Antibody Fv design against a HicA family toxin

The target is a type II toxin-antitoxin system HicA family toxin from Alphaproteobacteria.

Target sequence: MSHHNKKVLEAIFAHPLGSNIDFKDVEHALASYGVAVEEKAANKVSLSKDGRSVIVHRPHQHTLPKDEVATIRGFLIDCGITPEKAA

Starting Fv, numbered sequentially along each chain: VH: QVQLVESGGGLVQPGGSLRLSCAASGLISPYGSENWVRQAPGKGLEWVSVISAFGIINYADSVKGRFTISRHNSKNTLYLEMNSLRPEDTAVYYCARFYEYLGYLFSVWGQGTTVTVSS VL: DIQLTQSPSSLSASVGDRVTITCQASQDVSDNLNWYQQKPGKAPKLLIYDASKLQTGVPSRFSASGSGTDFTFTISSLQPEDIATYYCQHEDDSDSARMTFGGGTKVEIK

Backbone model:
Amino acid sequence: MSHHNKKVLEAIFAHPLGSNIDFKDVEHALASYGVAVEEKAANKVSLSKDGRSVIVHRPHQHTLPKDEVATIRGFLIDCGITPEKAA
Amino acid sequence: QVQLVESGGGLVQPGGSLRLSCAASGLISPYGSENWVRQAPGKGLEWVSVISAFGIINYADSVKGRFTISRHNSKNTLYLEMNSLRPEDTAVYYCARFYEYLGYLFSVWGQGTTVTVSS
Amino acid sequence: DIQLTQSPSSLSASVGDRVTITCQASQDVSDNLNWYQQKPGKAPKLLIYDASKLQTGVPSRFSASGSGTDFTFTISSLQPEDIATYYCQHEDDSDSARMTFGGGTKVEIK
Repeated sequence: MSHHNKKVLEAIFAHPLGSNIDFKDVEHALASYGVAVEEKAANKVSLSKDGRSVIVHRPHQHTLPKDEVATIRGFLIDCGITPEKAA
Repeated sequence: QVQLVESGGGLVQPGGSLRLSCAASGLISPYGSENWVRQAPGKGLEWVSVISAFGIINYADSVKGRFTISRHNSKNTLYLEMNSLRPEDTAVYYCARFYEYLGYLFSVWGQGTTVTVSS
Repeated sequence: DIQLTQSPSSLSASVGDRVTITCQASQDVSDNLNWYQQKPGKAPKLLIYDASKLQTGVPSRFSASGSGTDFTFTISSLQPEDIATYYCQHEDDSDSARMTFGGGTKVEIK
């Protein structure tokens, strides 16, 4: 489980992005790193930790748009969650 | 501050081989791609090969089967092994890394190394 | 494979002129198109990424727009130091990580 979640975190930070980042895997991985993941409305998901939060949209397909990934990266960096620190 | 330095270029006959190296110095993001890009004299940029952050390797059709990209993780060095060289492989070869930091895309390029394939 | 067609292949303009370069992708690349400047004898330099985002340290006279297949790069007021060849570039996703460059546009001062 922790190896899978780290690989998902690595995929979030990779350049270029993969075409098949599964949002359910992202939710589970972020939760394992202490991010609170809450449904706010249809297709809106709140990510929060340490008094910080962002809203992202659940993709229509399982593939995350590049702008949503950039939002998630910025949030994770601000929270000190990166692949090299998670090791 | 990341710097890339290519080496290993030179003059070689058609059918010959060369191995290019690209040494990286400074703090390097592990989440980027590592590439070889070439430029024939008076021509535009042509992508040659990549290793992605997750080890996916690809080649331009023009070099597939003749060129092999690899890296030495502990030395932070990228390689391009070139076999069965042709005159059309004559170019300046750049190594390039692309990665994102704080929402910006960074592209870091070396100065290039010249490969000349001629009788 | 994705092909990028740049126009024009060369142009000559006066200092202060507005310069426009186009790039057409053979298929939809969304906003995944970058612009590079290459001066003679130098490695390429990234100016614009993700179709329209200006890289840090790049003068504001450079701009770009587009999405899908049709992209435009603009120098609002050409300066002598802008003599260079400009390339559009696409990078595929990490499942392939392949790149494509346009043929380049050589910009000269009259």

Nothing here is measured: every structure and every effect on binding is a model's prediction.

The first mutant changes light Asp93 to Ile and light Ser94 to Thr, both in CDR-L3. The starting design has no reliable placement on the target, so its contacts are unknown. Under these replacements, the predicted interface becomes neither stronger nor weaker. The placement stays uncertain, and the starting sequence remains the working design.

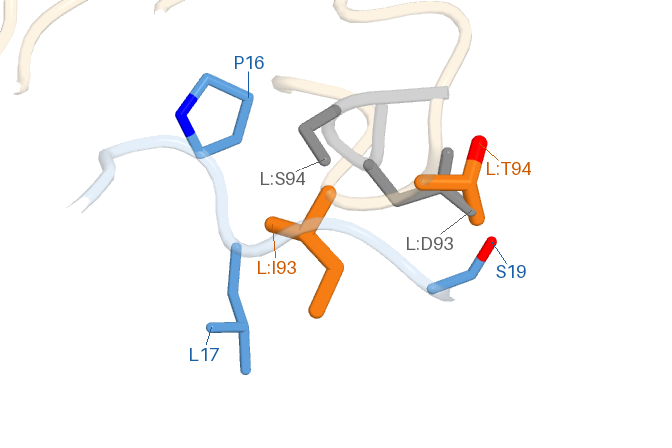
Light Asp93 to Ile and Ser94 to Thr, old binder overlaid on the new pose, with old side chains gray, new ones orange and target Pro16, Leu17 and Ser19 blue. The close-ups each come from a single predicted structure, whose polar contacts are dashed; the text goes by what most predictions agree on, which may be fewer bonds.

Next come heavy Phe54 to Asp in CDR-H2 and light Asn32 to Asp in CDR-L1. Here is the call for this pair: predicted binding is down. Both add negative charge, but with no dependable pose the loss cannot be traced to a contact.

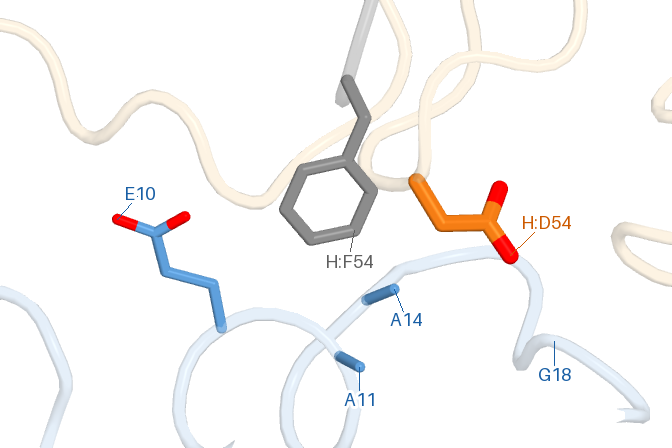
Heavy Phe54 to Asp, with target Glu10, Ala11, Ala14 and Gly18.

Heavy Phe54 to Leu is paired with heavy Glu100 to Tyr in CDR-H3, taking a ring from one loop and giving one to another. The computed outcome is a less stable complex. No clear binding mode emerges to explain it.

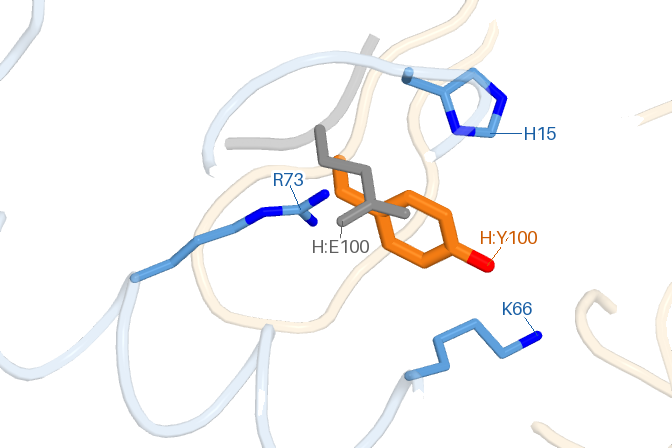
Heavy Glu100 to Tyr, with target His15, Lys66 and Arg73.

This mutant combines heavy Tyr31 to Trp in CDR-H1, heavy Phe54 to Lys and light Asp95 to Tyr in CDR-L3. Judged against the working design, its modelled hold is looser. The larger rings and new positive charge have no identifiable partners.

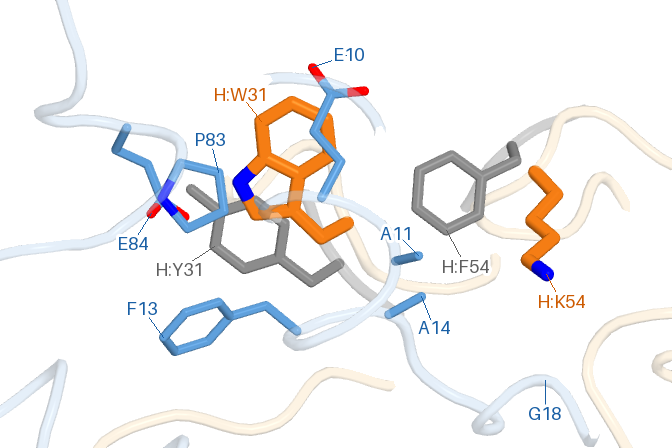
Heavy Tyr31 to Trp and Phe54 to Lys, with target Glu10, Phe13, Ala14 and Glu84.

Light Asp93 to Gln and light Ser94 to Gln put longer, neutral polar side chains in CDR-L3. If both are made, binding is expected to be comparable. The Fv still has no settled position.

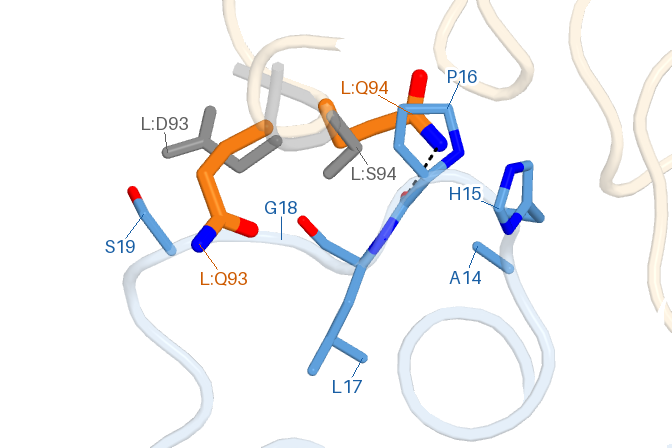
Light Asp93 to Gln and Ser94 to Gln, with target Ala14 through Ser19.

Heavy Phe98 to Pro in CDR-H3 joins light Asp50 to Leu in CDR-L2 and light Asp95 to Asn. Under these replacements, the predicted interface becomes weaker. Proline could distort the base of its loop, though no trustworthy structure supports that guess.

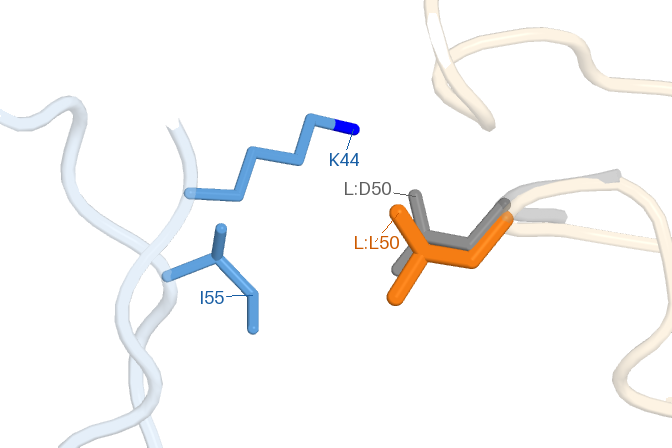
Light Asp50 to Leu, old binder overlaid on the new pose, with target Lys44 and Ile55.

Heavy Tyr31 to Phe, light Asp50 to Leu and light Ser94 to Phe each remove a polar group. The model's call: binding is down. The more hydrophobic loops find no definite site, leaving the cause open.

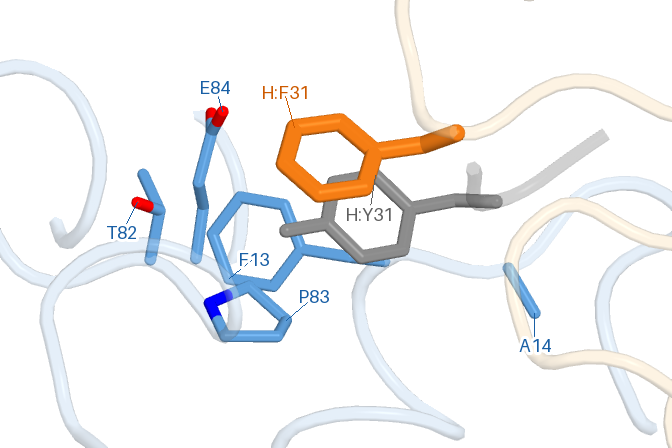
Heavy Tyr31 to Phe, with target Phe13, Ala14, Pro83 and Glu84.

Heavy Ser33 to Gly in CDR-H1 comes with heavy Glu100 to Tyr and light Ser94 to Asp. The combination is predicted to destabilize the complex. Its pose is too doubtful to single out any replacement.

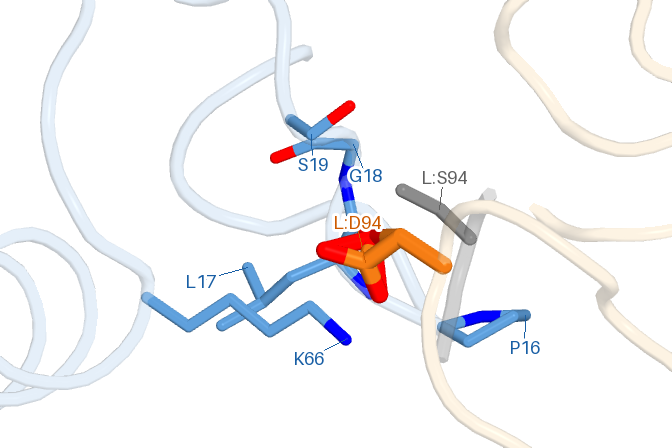
Light Ser94 to Asp, old binder overlaid on the new pose, with target Pro16 through Ser19 and Lys66.

The next mutant carries heavy Phe54 to Tyr, light Glu91 to Arg and light Ser94 to Leu. Against the working design, its predicted grip is looser. The charge reversal in CDR-L3 is chemically the most drastic change, but its contacts cannot be assigned.

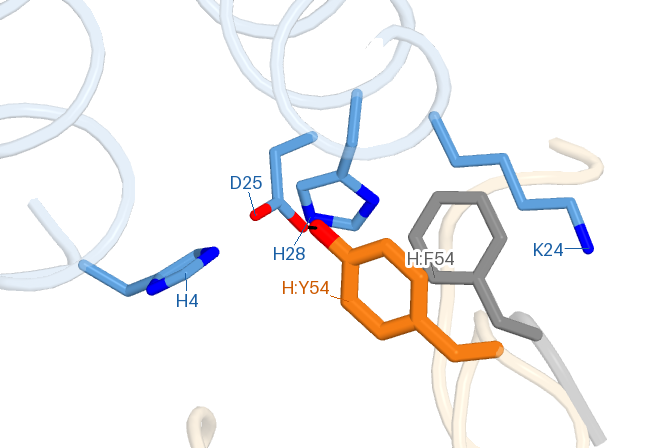
Heavy Phe54 to Tyr, old binder overlaid on the new pose, with target His4, Lys24, Asp25 and His28.

Heavy Tyr31 to Lys, heavy Glu100 to Gln and light Ser94 to Val together shift the Fv toward positive charge. If they are made, binding is expected to be poorer. The placement is again unresolved, and the starting sequence is kept.

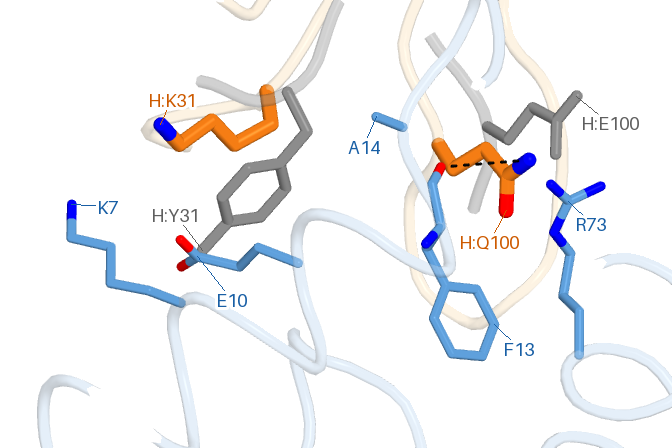
Heavy Tyr31 to Lys and Glu100 to Gln, old binder overlaid on the new pose, with target Glu10, Phe13, Ala14 and Arg73.

Heavy Leu102 to Gly in CDR-H3 and light Asp93 to Ser shrink two side chains with no known partners. Under these replacements, the predicted interface becomes stronger. The Fv now has a credible pose, with heavy Gly102 grazing target Ile77 and light Ser93 brushing target Pro16 and Leu17. Such faint contacts suggest that the gain comes from removing obstructive bulk or charge, though the two effects cannot be separated. This becomes the working design.

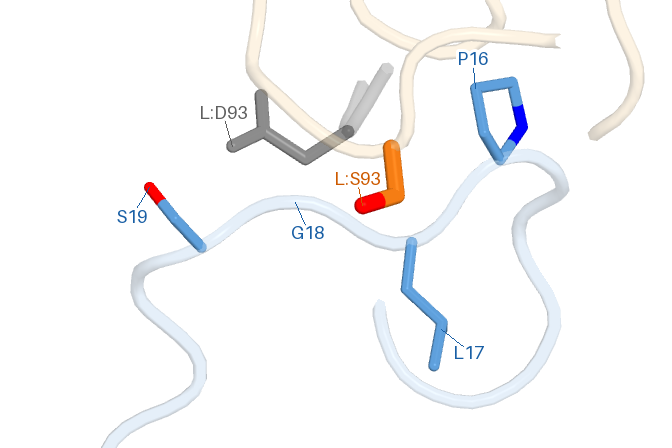
Light Asp93 to Ser, with target Pro16 through Ser19.

Heavy Phe54 to Leu and heavy Glu100 to Tyr return, now with light Asp31 to Thr in CDR-L1. Heavy Phe54 rests on target Ala11, Ala14 and Gly18. Heavy Glu100 hydrogen-bonds to target His15 and forms a salt bridge with target Arg73, while light Asp31 pairs with target Lys66. Here is the call: predicted binding is sharply up, and all three are carried forward.

Heavy Tyr100 lies against target Ala14, His15, Leu17 and Arg73, heavy Leu54 keeps target Ala14, and light Thr31 has no lasting contact. Target His15 gains a backbone hydrogen bond with heavy Ala53 and trades its backbone bond with heavy Ser33 for packing and a side-chain hydrogen bond. It loses contact with heavy Leu105, and heavy Tyr31 leaves target Glu10. The new ring may seat the target loop well enough to outweigh the lost salt bridges, which often add little when exposed to water. The same heavy pair fared worse on the starting design, so the gain seems to depend on the changed background, on light Thr31, or on both.

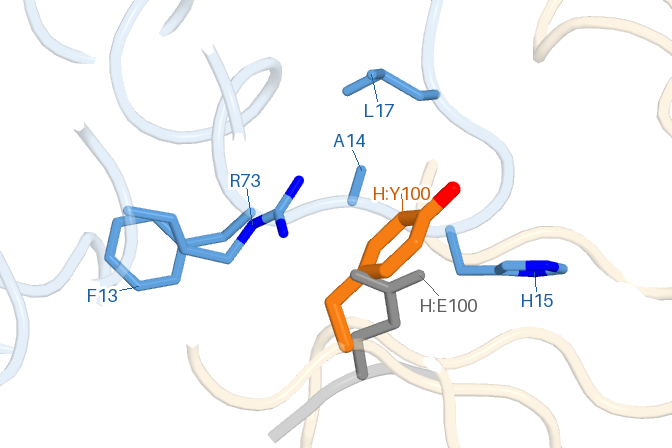
Heavy Glu100 to Tyr, with target Phe13, Ala14, His15, Leu17 and Arg73.

Heavy Ser52 to Gly in CDR-H2 is combined with heavy Gly103 to Pro in CDR-H3. The serine only skims target His15 and Pro16, and the glycine just reaches target Ala70. The computed outcome is a more stable complex. Heavy Gly52 remains marginal, while heavy Pro103 settles against target Ala70. Proline offers a nonpolar ring to this small helix residue and may also stiffen the loop, although the glycine could share the credit. Both enter the working design.

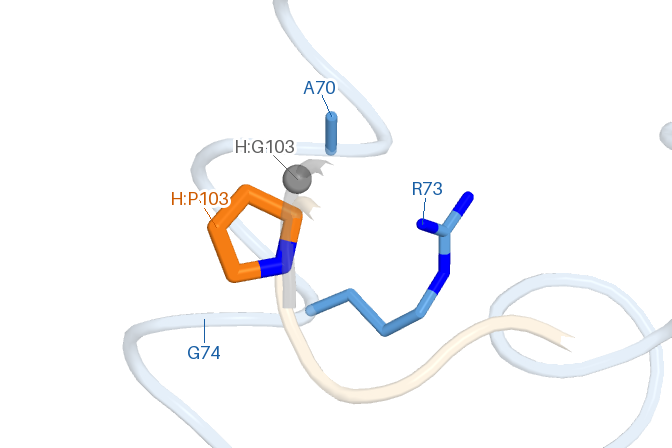
Heavy Gly103 to Pro, with target Ala70, Arg73 and Gly74.

Next are heavy Ser33 to Thr and light Ser93 to Asp. Heavy Ser33 touches and hydrogen-bonds to target His15, and light Ser93 lightly contacts target Pro16 through Ser19. Judged against the working design, the modelled hold is far looser. Heavy Thr33 still touches target His15 but makes no hydrogen bond, and the backbone bond from heavy Ala53 goes too. Light Asp93 stays peripheral, while light Ser94 exchanges packing on target Pro16 for a hydrogen bond to the target Gly18 backbone. Heavy Leu105 regains target His15 and light Asp50 escapes the like charge of target Asp67, without making up the loss. Threonine's extra methyl plausibly upsets the fit around the histidine, but the restored aspartate may also hurt. Neither is kept.

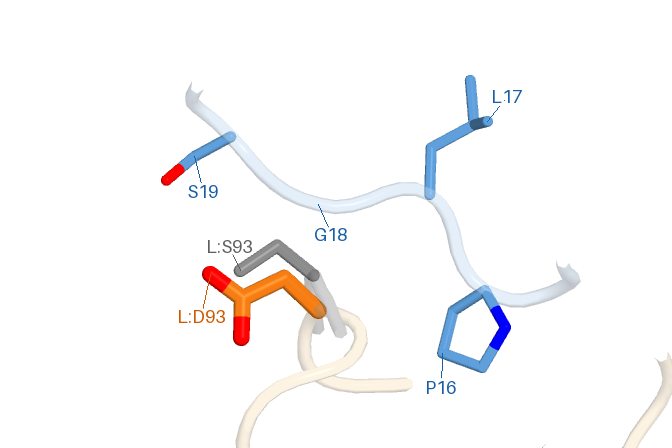
Light Ser93 to Asp, with target Pro16 through Ser19.

Heavy Gly52 to Ser accompanies heavy Gly102 to Glu. The first glycine sits at the edge of target His15 and Pro16, and the second hydrogen-bonds to target Arg73 through its backbone. If these replacements are made, binding is expected to be much poorer. Heavy Glu102 contacts target Ala70, Arg73 and Gly74 and forms a salt bridge with the arginine, and light Asp95 gains a hydrogen bond to target Ser19. However, heavy Tyr101 comes off target Ile77, and heavy Pro103 off target Ala70. The glutamate probably props its neighbours away from the helix, although the serine's share is unknown. The working design stands.

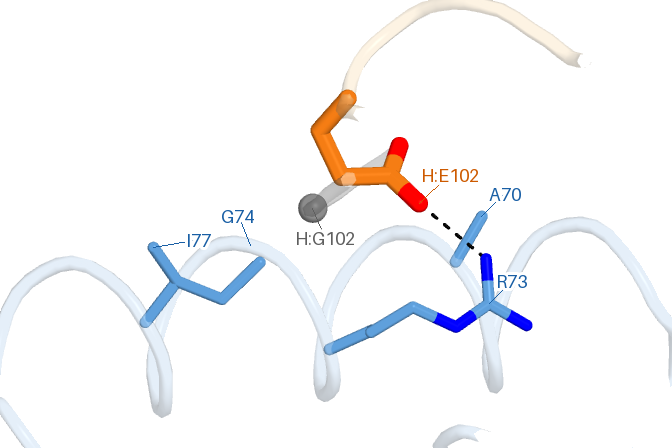
Heavy Gly102 to Glu, with target Ala70, Arg73, Gly74 and Ile77.

Heavy Gly102 to Leu and light Asn32 to Phe replace residues that hydrogen-bond to target Arg73 and Lys66, respectively. Under this pair, the predicted interface becomes much weaker, and the mutant is dropped. The pose is uncertain again, as in every design with heavy Leu102. That fits a lack of room beside the target helix, though phenylalanine also cannot supply the asparagine's side-chain hydrogen bond.

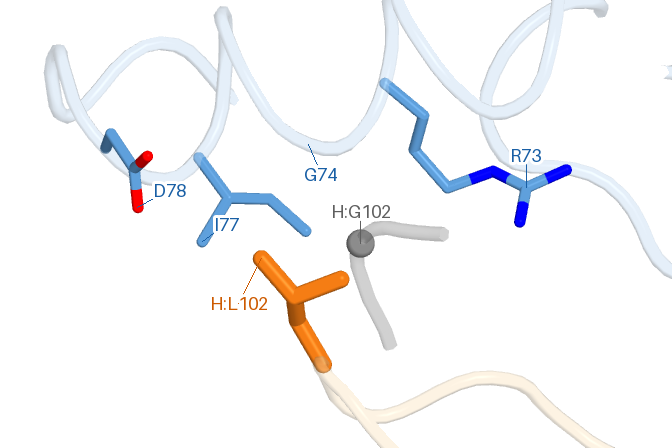
Heavy Gly102 to Leu, with target Arg73, Gly74, Ile77 and Asp78.

The best design carries heavy Ser52 to Gly, Phe54 to Leu, Glu100 to Tyr, Leu102 to Gly and Gly103 to Pro, with light Asp31 to Thr and Asp93 to Ser. Its interface is confidently modelled, and it is predicted to bind far better than the start.

Final sequence: VH: QVQLVESGGGLVQPGGSLRLSCAASGLISPYGSENWVRQAPGKGLEWVSVIGALGIINYADSVKGRFTISRHNSKNTLYLEMNSLRPEDTAVYYCARFYYYGPYLFSVWGQGTTVTVSS VL: DIQLTQSPSSLSASVGDRVTITCQASQDVSTNLNWYQQKPGKAPKLLIYDASKLQTGVPSRFSASGSGTDFTFTISSLQPEDIATYYCQHEDSSDSARMTFGGGTKVEIK

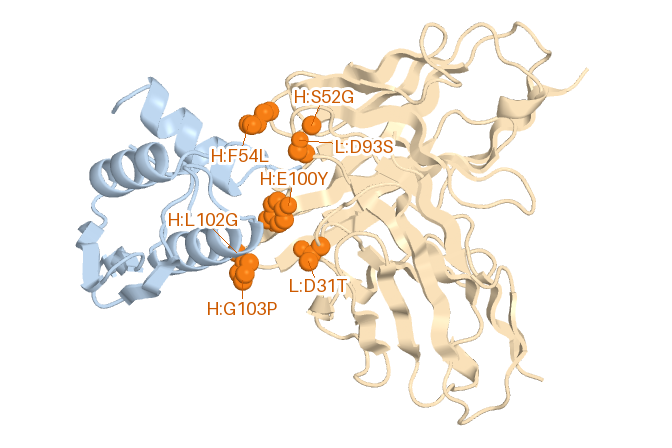
The whole final complex, target pale blue and binder pale orange, with side chains that differ from the start as orange spheres.

The predictions favor a binder that surrounds target His15 and its loop with aromatic rings and well-placed hydrogen bonds. Heavy Phe98 and Tyr100 supply the rings, heavy Ser33 and light Glu91 the polar side chains, and heavy Tyr31 and Ala53 the backbone bonds. Heavy Leu54 covers target Ala14, while the small light Ser94 and Ala97 meet target Pro16. Heavy Tyr31 also reaches target Phe13, Pro83 and Glu84.

Along the target helix, they favor glycine at heavy 102, its backbone bonded to target Arg73, flanked by heavy Tyr101 on target Ile77 and heavy Pro103 on target Ala70. Polar partners complete the site, with light Asn32 and Asp50 at target Lys66 and light Lys53 at target Asp67.

They disfavor bulk at heavy 102, and threonine at heavy 33 together with aspartate at light 93, although no replacement is tested alone. On this target, a salt bridge appears to be a poor trade for close packing.